Designing a helical minibinder for a cyanobacterial anti-sigma factor antagonist

How does a small helical protein grip a surface that is partly oily and partly charged? This site, on an anti-sigma factor antagonist from Cyanobacteriota, sets aliphatic side chains and a methionine among serines and threonines, with arginine and lysine nearby. A binder must cover the nonpolar surface without leaving polar groups buried and unpaired. All structures and binding effects here come from computation, not observation.

Target: MNPEVRVMQPSGRLDVTNVNQFRREVADIAAFSPKFLLIDLKDITFMDSSGLGALVAALKTVRSSGGDLALCSPTDQVQMLFDLTSMGTIFKVYANVKEFTARTGVNVKI

Starting binder: NEEEEEILRLLEALAEEVERAGDGDEDDDEIDRFIEQMVRAFARLIELLSGGESSRRLIRLYRLLIQISRAFIRSL

In silico complex, binder last:
């Protein structure tokens, strides 16, 4: 495993029904103090304000451990939420893992 | 107008949350409350702007909401 980056790949919905599990997974990863947590959103079909809150909490948690949060592969619905709320000015959002690797120089080992 | 006044009150409440966030002690519930209200405010502003009520004040409020949201998240 590459200690500089850890990857999460949640699936389905990111809403009130599952954000607590999502937060626990982030906390577990942040305990390793990675340089990046990359959250691959390609399998998230729906996100609401609860899911967005969980992403903001994830940013706080990873930054508290000395790292940074990156997102990639937002689906159309997720991108629409990001556009509505201008989250592209706050989160580092990449089209896919390949773009993340190219822009950061950090290779992702799956 | 009444709709612009409602938006302004929402933004003032969010700005107060940012001032409290400067103390550095936000928990997940406080983050969730801020984000929920932020999303509501964005949705309301987009609805008004799309409905032909474009005005310089609505555009300024939209930009202000972006600034408030960025300040909150940077304070975390």
């Amino acid at each position: 495993m590459n200690p500089e980056v850890r990857v999460m790949q949640p699936s389905g919905r990111l809403d009130v029904t599952n954000v607590n599990q999502f937060r626990r997974e982030v906390a577990d990863i942040a305990a390793f103090s990675p340089k990046f947590l990359l959250i691959d959103l390609k399998d998230i079909t729906f996100m609401d304000s609860s899911g967005l809150g969980a992403l903001v909490a994830a940013l706080k948690t990873v930054r508290s451990s000395g790292g940074d949060l990156a997102l990639c592969s937002p689906t159309d619905q997720v991108q629409m939420l990001f556009d509505l709320t201008s989250m592209g000015t706050i989160f580092k959002v990449y089209a896919n893992v390949k773009e993340f690797t190219a822009r950061t120089g950090v290779n992702v080992k799956i | 107008n009444e709709e612009e006044e409602e938006i302004l009150r929402l933004l003032e409440a969010l700005a107060e949350e940012v001032e409290r966030a400067g103390d550095g002690d936000e928990d997940d519930d406080e983050i969730d409350r801020f984000i929920e209200q932020m999303v509501r405010a964005f949705a309301r502003l987009i609805e008004l702007l799309s409905g032909g009520e474009s005005s310089r004040r609505l555009i300024r409020l939209y930009r202000l909401l972006i600034q408030i949201s960025r300040a909150f998240i940077r304070s975390l």

The binder's second helix lies across target residues S49 to A57 and L84 to M87, with its D28 and D32 paired with target R23. Its third helix and tail reach target V56, K60 and S86 to I90. Changes are always to the binder, and each variant is compared with the parent, the best design so far.

1. Does I46V+R70A+L76S at least match the parent? No, it is predicted to fall far short, with no reliable binding pose. In the parent, I46 rests on target L84, R70 on target T89 and I90, and L76 on target K60. All three side chains shrink, which may remove too much contact surface at once.

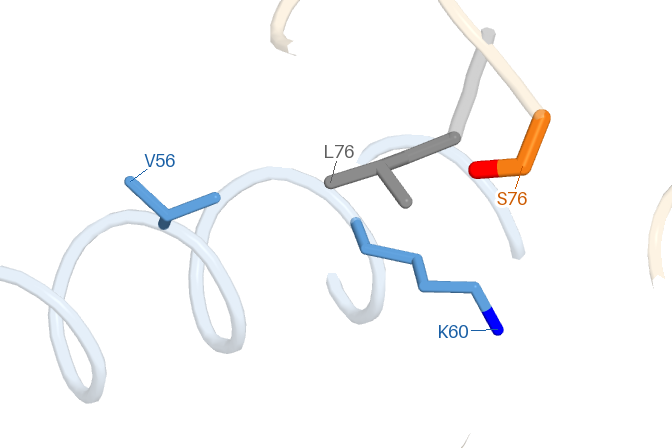
L76S near target V56 and K60, with the variant overlaid on the parent's pose, the old side chain gray, the new one orange and target residues blue. Each close-up shows one of several predicted models, with close polar atoms joined by dashes; the discussion ignores those that don't recur across predictions.

2. If D28E+F42K+R70L+L76A were the only difference, would binding stay the same? No, it is predicted to drop sharply, and no convincing complex forms. The changes disturb contacts with target R23, K60, L84, T85, T89 and I90. Putting a charge where F42 covers target L84 and T85 is a plausible cost, though not an isolated one.

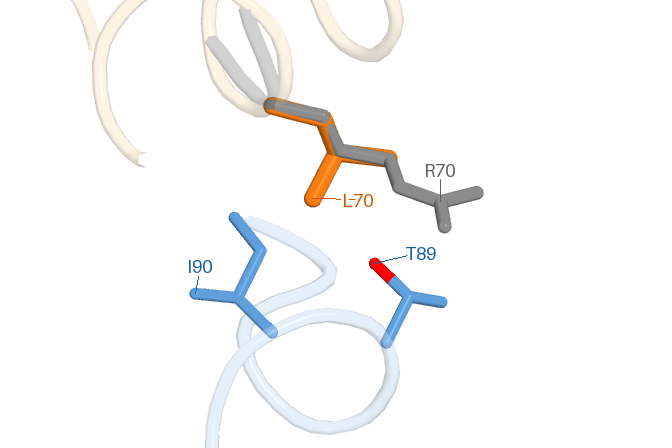
R70L near target T89 and I90, with the variant overlaid on the parent's pose.

3. After D28N+I35V+R40N, how well does the binder bind? About as well as before, by prediction, so the parent stays. N28 still touches target R23 but loses the salt bridge, perhaps affordable with D32 also there. V35 keeps isoleucine's contacts with target L52, G53 and V56. Binder position 40 makes no lasting contact either way.

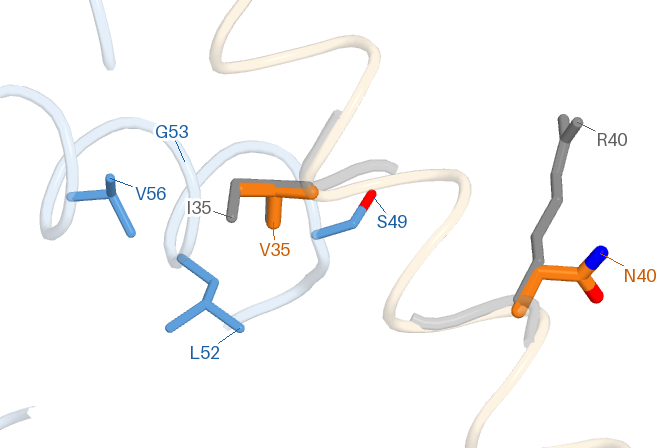
I35V and R40N, with target S49, L52, G53 and V56.

4. Is D32E+E36R+R40N at least as good as the parent? No, it is predicted to be worse. E32 keeps the salt bridge to target R23 and adds a hydrogen bond to target S50, R36 settles against target S49, and N40 stays clear. Binder R70 loses target I90, but the contacts do not clearly explain the decline.

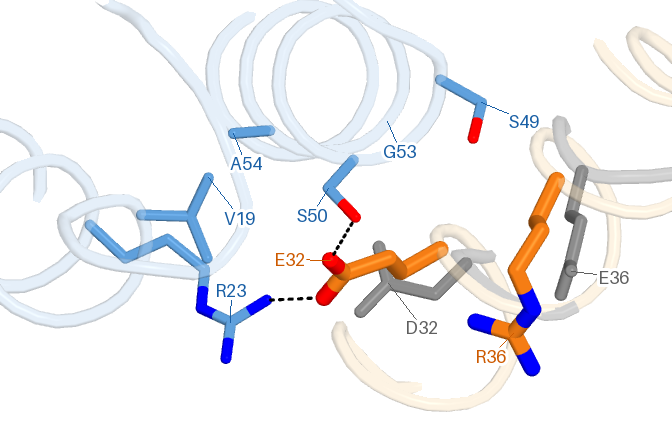
D32E and E36R, with target R23, S49, S50 and G53.

5. Would E26I+I35V+E36R leave binding unchanged? No, predicted binding improves, and this variant becomes the parent. V35 again covers target L52, G53 and V56, while binder positions 26 and 36 only graze target K60 and S49, before and after. The contacts offer no clear explanation, though replacing two glutamates may ease repulsion within this acidic stretch of the binder.

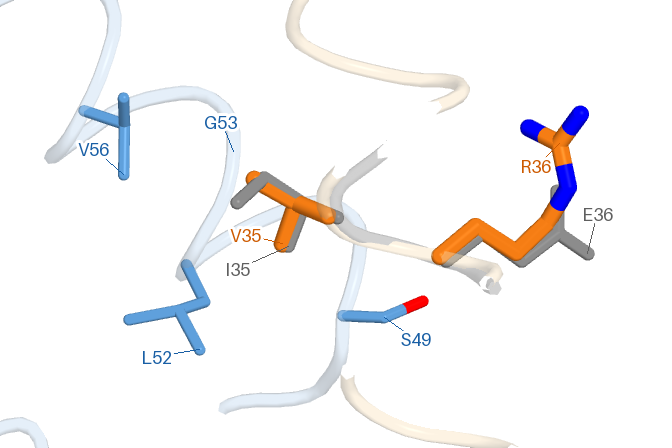
I35V and E36R, with target S49, L52, G53 and V56.

6. How does the binder fare after V35L+V39W+R70K+F72D? Far worse, in the model, with no dependable pose. The parent's V35 sits against target G53 and V39 against target S49, where larger side chains may hold the helices apart. Binder R70, which touches target I90, also changes, and a charge replaces F72 near target V56.

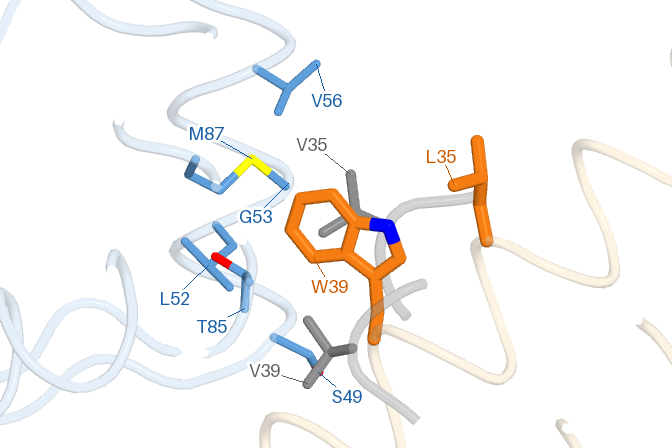
V39W and V35L, with target S49, L52, G53, V56, T85 and M87.

7. Can V35Y+R70I+I73E equal the parent? No, it is predicted to be far weaker, and finds no settled pose. Tyrosine may be too bulky for the spot against target G53. Binder position 70 loses its arginine beside target I90, and glutamate brings a charge to where I73 meets the nonpolar target residues V56, M87 and I90.

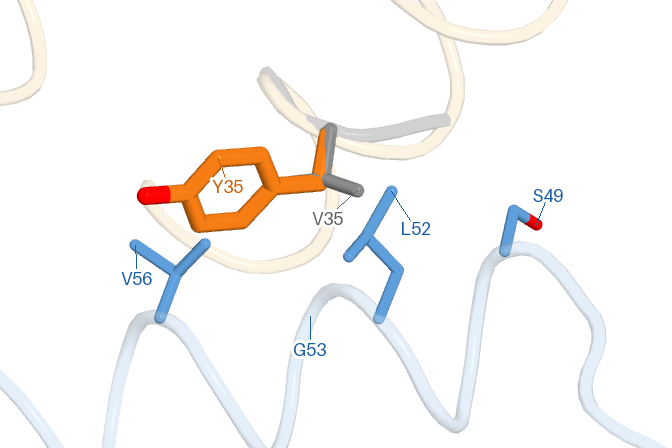
V35Y near target S49, L52, G53 and V56, with the variant overlaid on the parent's pose.

8. With E5D+I46V+S69L+S75L as the only difference, does binding hold steady? No, it is predicted to increase, and all four changes pass into the new parent. S69 only skims target I90, whereas L69 lies against both target M87 and I90. Covering this oily patch is the likeliest source of the gain, though it is not tested alone. V46 still reaches target L84, and D5 and L75 make no regular contact. Binder I31 gains target G53, while R70 eases off target I90.

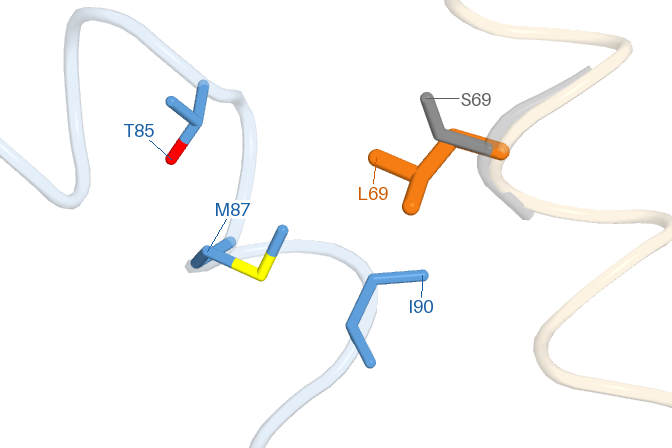
S69L, with target T85, M87 and I90.

9. What becomes of binding after F42N+I73L+L76A? It is predicted to weaken greatly. N42 hydrogen-bonds to the backbone of target L84 but no longer packs against that residue, and binder M38 loses target T85 and M87. L73 keeps its nonpolar contacts but not the backbone hydrogen bond to target R63, and A76 still meets target K60. The new polar bond seems a poor trade for an aromatic ring.

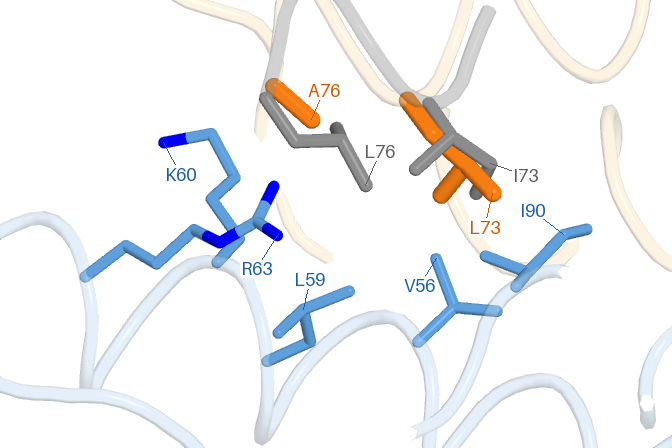
I73L and L76A, with target V56, K60, R63 and I90.

10. Does D32E+V46H+G51Q+I73A reach the parent's level? Yes, it is predicted to roughly match it, and the parent is kept. E32 stays paired with target R23, H46 touches target L84 and hydrogen-bonds to its backbone, and Q51 stays off the target. A73 gives up packing on target V56 and I90, a loss that other contacts may offset, including binder L69's new one with target S86.

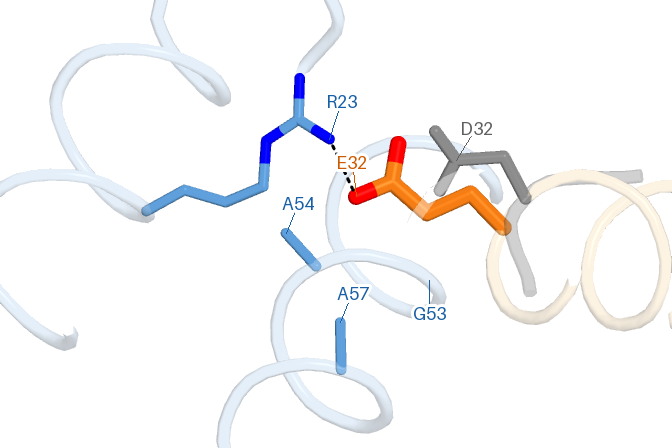
D32E, with target R23, G53, A54 and A57.

11. Would binding be the same with V39A+S50M+I73A? Yes, about the same by prediction, so nothing is carried forward. A39 pulls back from target S49 and T85, A73 pulls back from target V56 and I90, and binder M50 makes no lasting contact. Binder L69 extends to target S86 and T89, which again suggests that it can cover for a smaller neighbour.

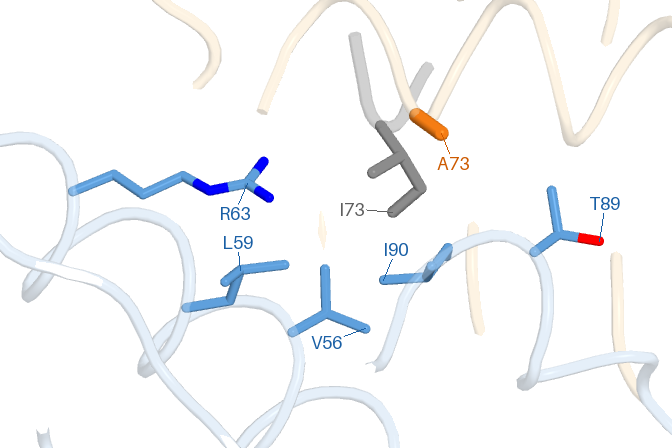
I73A, with target V56, R63, T89 and I90.

12. How well does D25S+A43P+I66E+I73K bind? Less well than the parent, the model suggests. S25 loses the salt bridge to target K60, and E66 leaves target S86. K73 hydrogen-bonds to target T89 but gives up target V56. P43 touches target L84, yet proline may distort the helix, and binder V46 and M38 lose target L84 and T85, respectively.

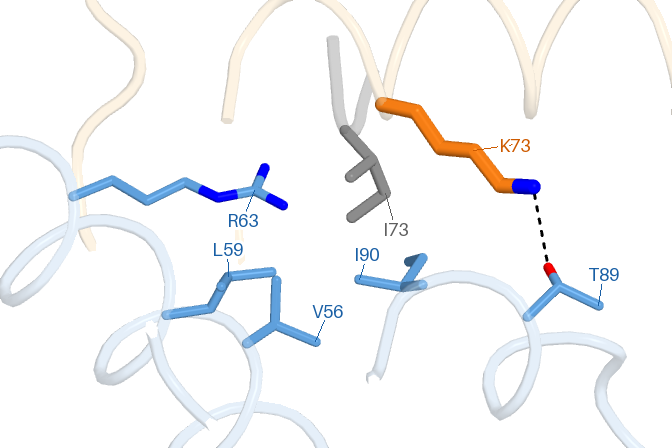
I73K, with target V56, R63, T89 and I90.

13. Does L11I+D32E+F34I+M38I measure up to the parent? No, it is predicted to fall short. E32 keeps its salt bridge to target R23, but I38 loses methionine's contacts with target T85 and M87, probably for lack of reach. Binder positions 11 and 34 have no steady contact, so any effect there may come through the binder's own fold.

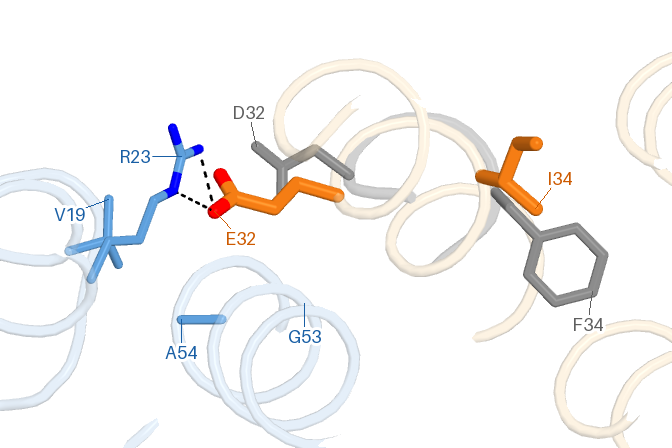
D32E and F34I, with target V19, R23, G53 and A54.

14. Is binding preserved under I26E+I31T+D32Y+F42I? No, it is predicted to fall steeply. Y32 spreads over target V19, R23, S50, G53 and A54, but both binder salt bridges to target R23 vanish. T31 leaves target G53 and A57, E26 loses the backbone hydrogen bond to target K60, and I42 hardly reaches target L84 and T85. Tyrosine's broad contact apparently cannot repay these losses.

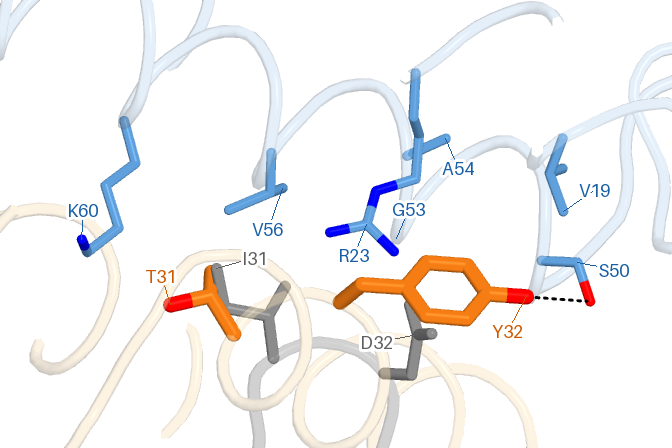
D32Y and I31T, with target R23, S50, G53, V56 and K60.

15. Where does D25A+I31M+M38P+L69I leave binding? Far lower, by prediction, with no trustworthy pose. Proline in mid-helix probably disrupts the backbone as well as removing M38's reach to target T85 and M87. The acid paired with target K60 also goes, and the side chains facing target G53 and I90 change shape.

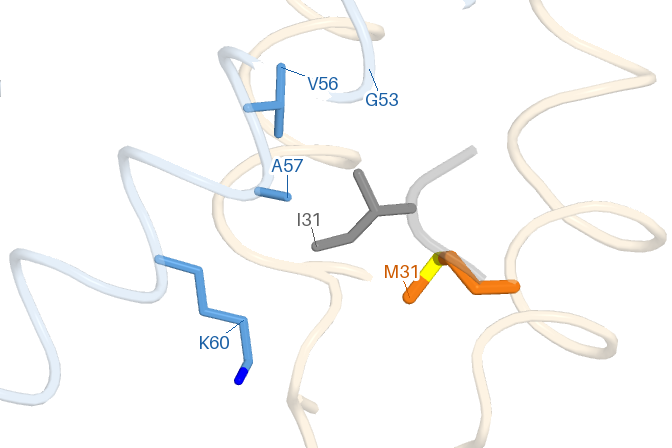
I31M near target G53, V56, A57 and K60, with the variant overlaid on the parent's pose.

16. Does I31A+D32A+V35F keep up with the parent? No, it is predicted to lag far behind, without a credible complex. The alanines remove the bulk covering target V56 and A57 and an acid paired with target R23. Phenylalanine probably crowds target G53, as the earlier leucine and tyrosine at binder position 35 may have done.

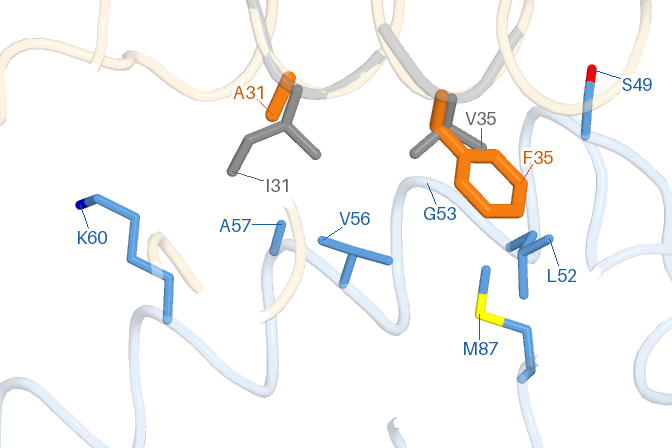
V35F and I31A near target L52, G53, V56 and A57, with the variant overlaid on the parent's pose.

17. If only D25N+F42M+L76E changed, would binding remain as it is? No, predicted binding decreases. N25 and E76 both lose target K60, even though glutamate could in principle pair with it. M42 keeps target T85 but not L84. The binder shifts and its I31 leaves target G53 and V56, suggesting that the replaced residues help position the helix.

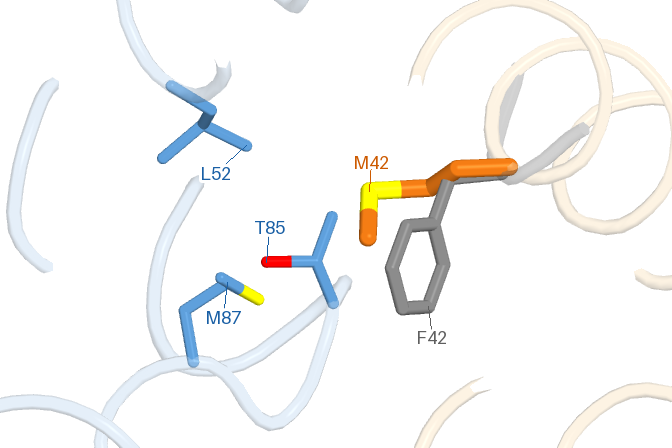
F42M, with target L52, T85 and M87 and the parent overlaid on the variant's pose.

18. After I26L+D32S+A43R, how strong is binding? Weaker than before, according to the prediction. L26 retains the backbone hydrogen bond to target K60, and R43 gains contact with target L84. The short, neutral S32 loses the salt bridge to target R23, a likely cost, and binder I31 slips off target G53.

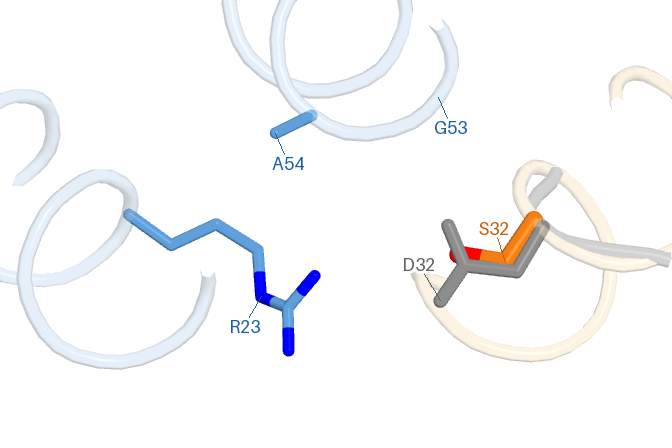
D32S, with target R23, G53 and A54.

19. Does I31L+D32E+R70L+L76I match the parent? No, it is predicted to be much worse. E32 remains paired with target R23, but L31 loses target G53, I76 only brushes target K60, and L70 has no steady contact. Binder M38 also leaves target T85 and M87. Even swaps between leucine and isoleucine may matter where the fit is close.

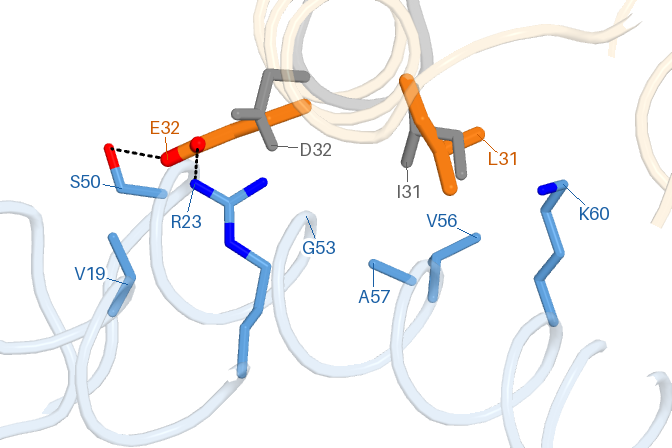
I31L and D32E, with target R23, S50, G53, V56 and A57.

The best design is variant 8, which carries E5D+E26I+I35V+E36R+I46V+S69L+S75L. It is predicted to bind far better than the start, with a confidently modelled interface.

Final binder: NEEEDEILRLLEALAEEVERAGDGDIDDDEIDRFVRQMVRAFARLVELLSGGESSRRLIRLYRLLIQILRAFIRLL

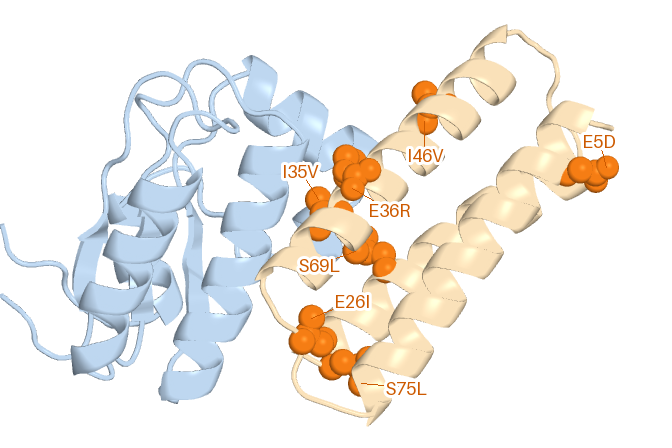
The final complex, with the target pale blue, the binder pale orange and side chains that differ from the start as orange spheres.

So what does this target want? Since changes always come in groups, the lessons for single positions are inferences. The predictions favor a closely fitted nonpolar core: binder I31 and valine or isoleucine at 35 against the target helix around G53 and V56, a long M38 reaching target T85 and M87, an aromatic F42 over target L84 and T85, and L69 on target M87 and I90. Around it, they favor acids at binder positions 25 and 32, paired with target K60 and R23, and L76 against target K60. They also favor keeping binder R70, since every variant that replaces it fares far worse, although its slight final contact does not explain why.

There appears to be latitude for asparagine at binder position 28, alanine at 39 or 73, and histidine at 46. The predictions argue against bulk at 35 or 39, charge at 42 or 73, proline within the second helix, and trading core packing for new polar contacts.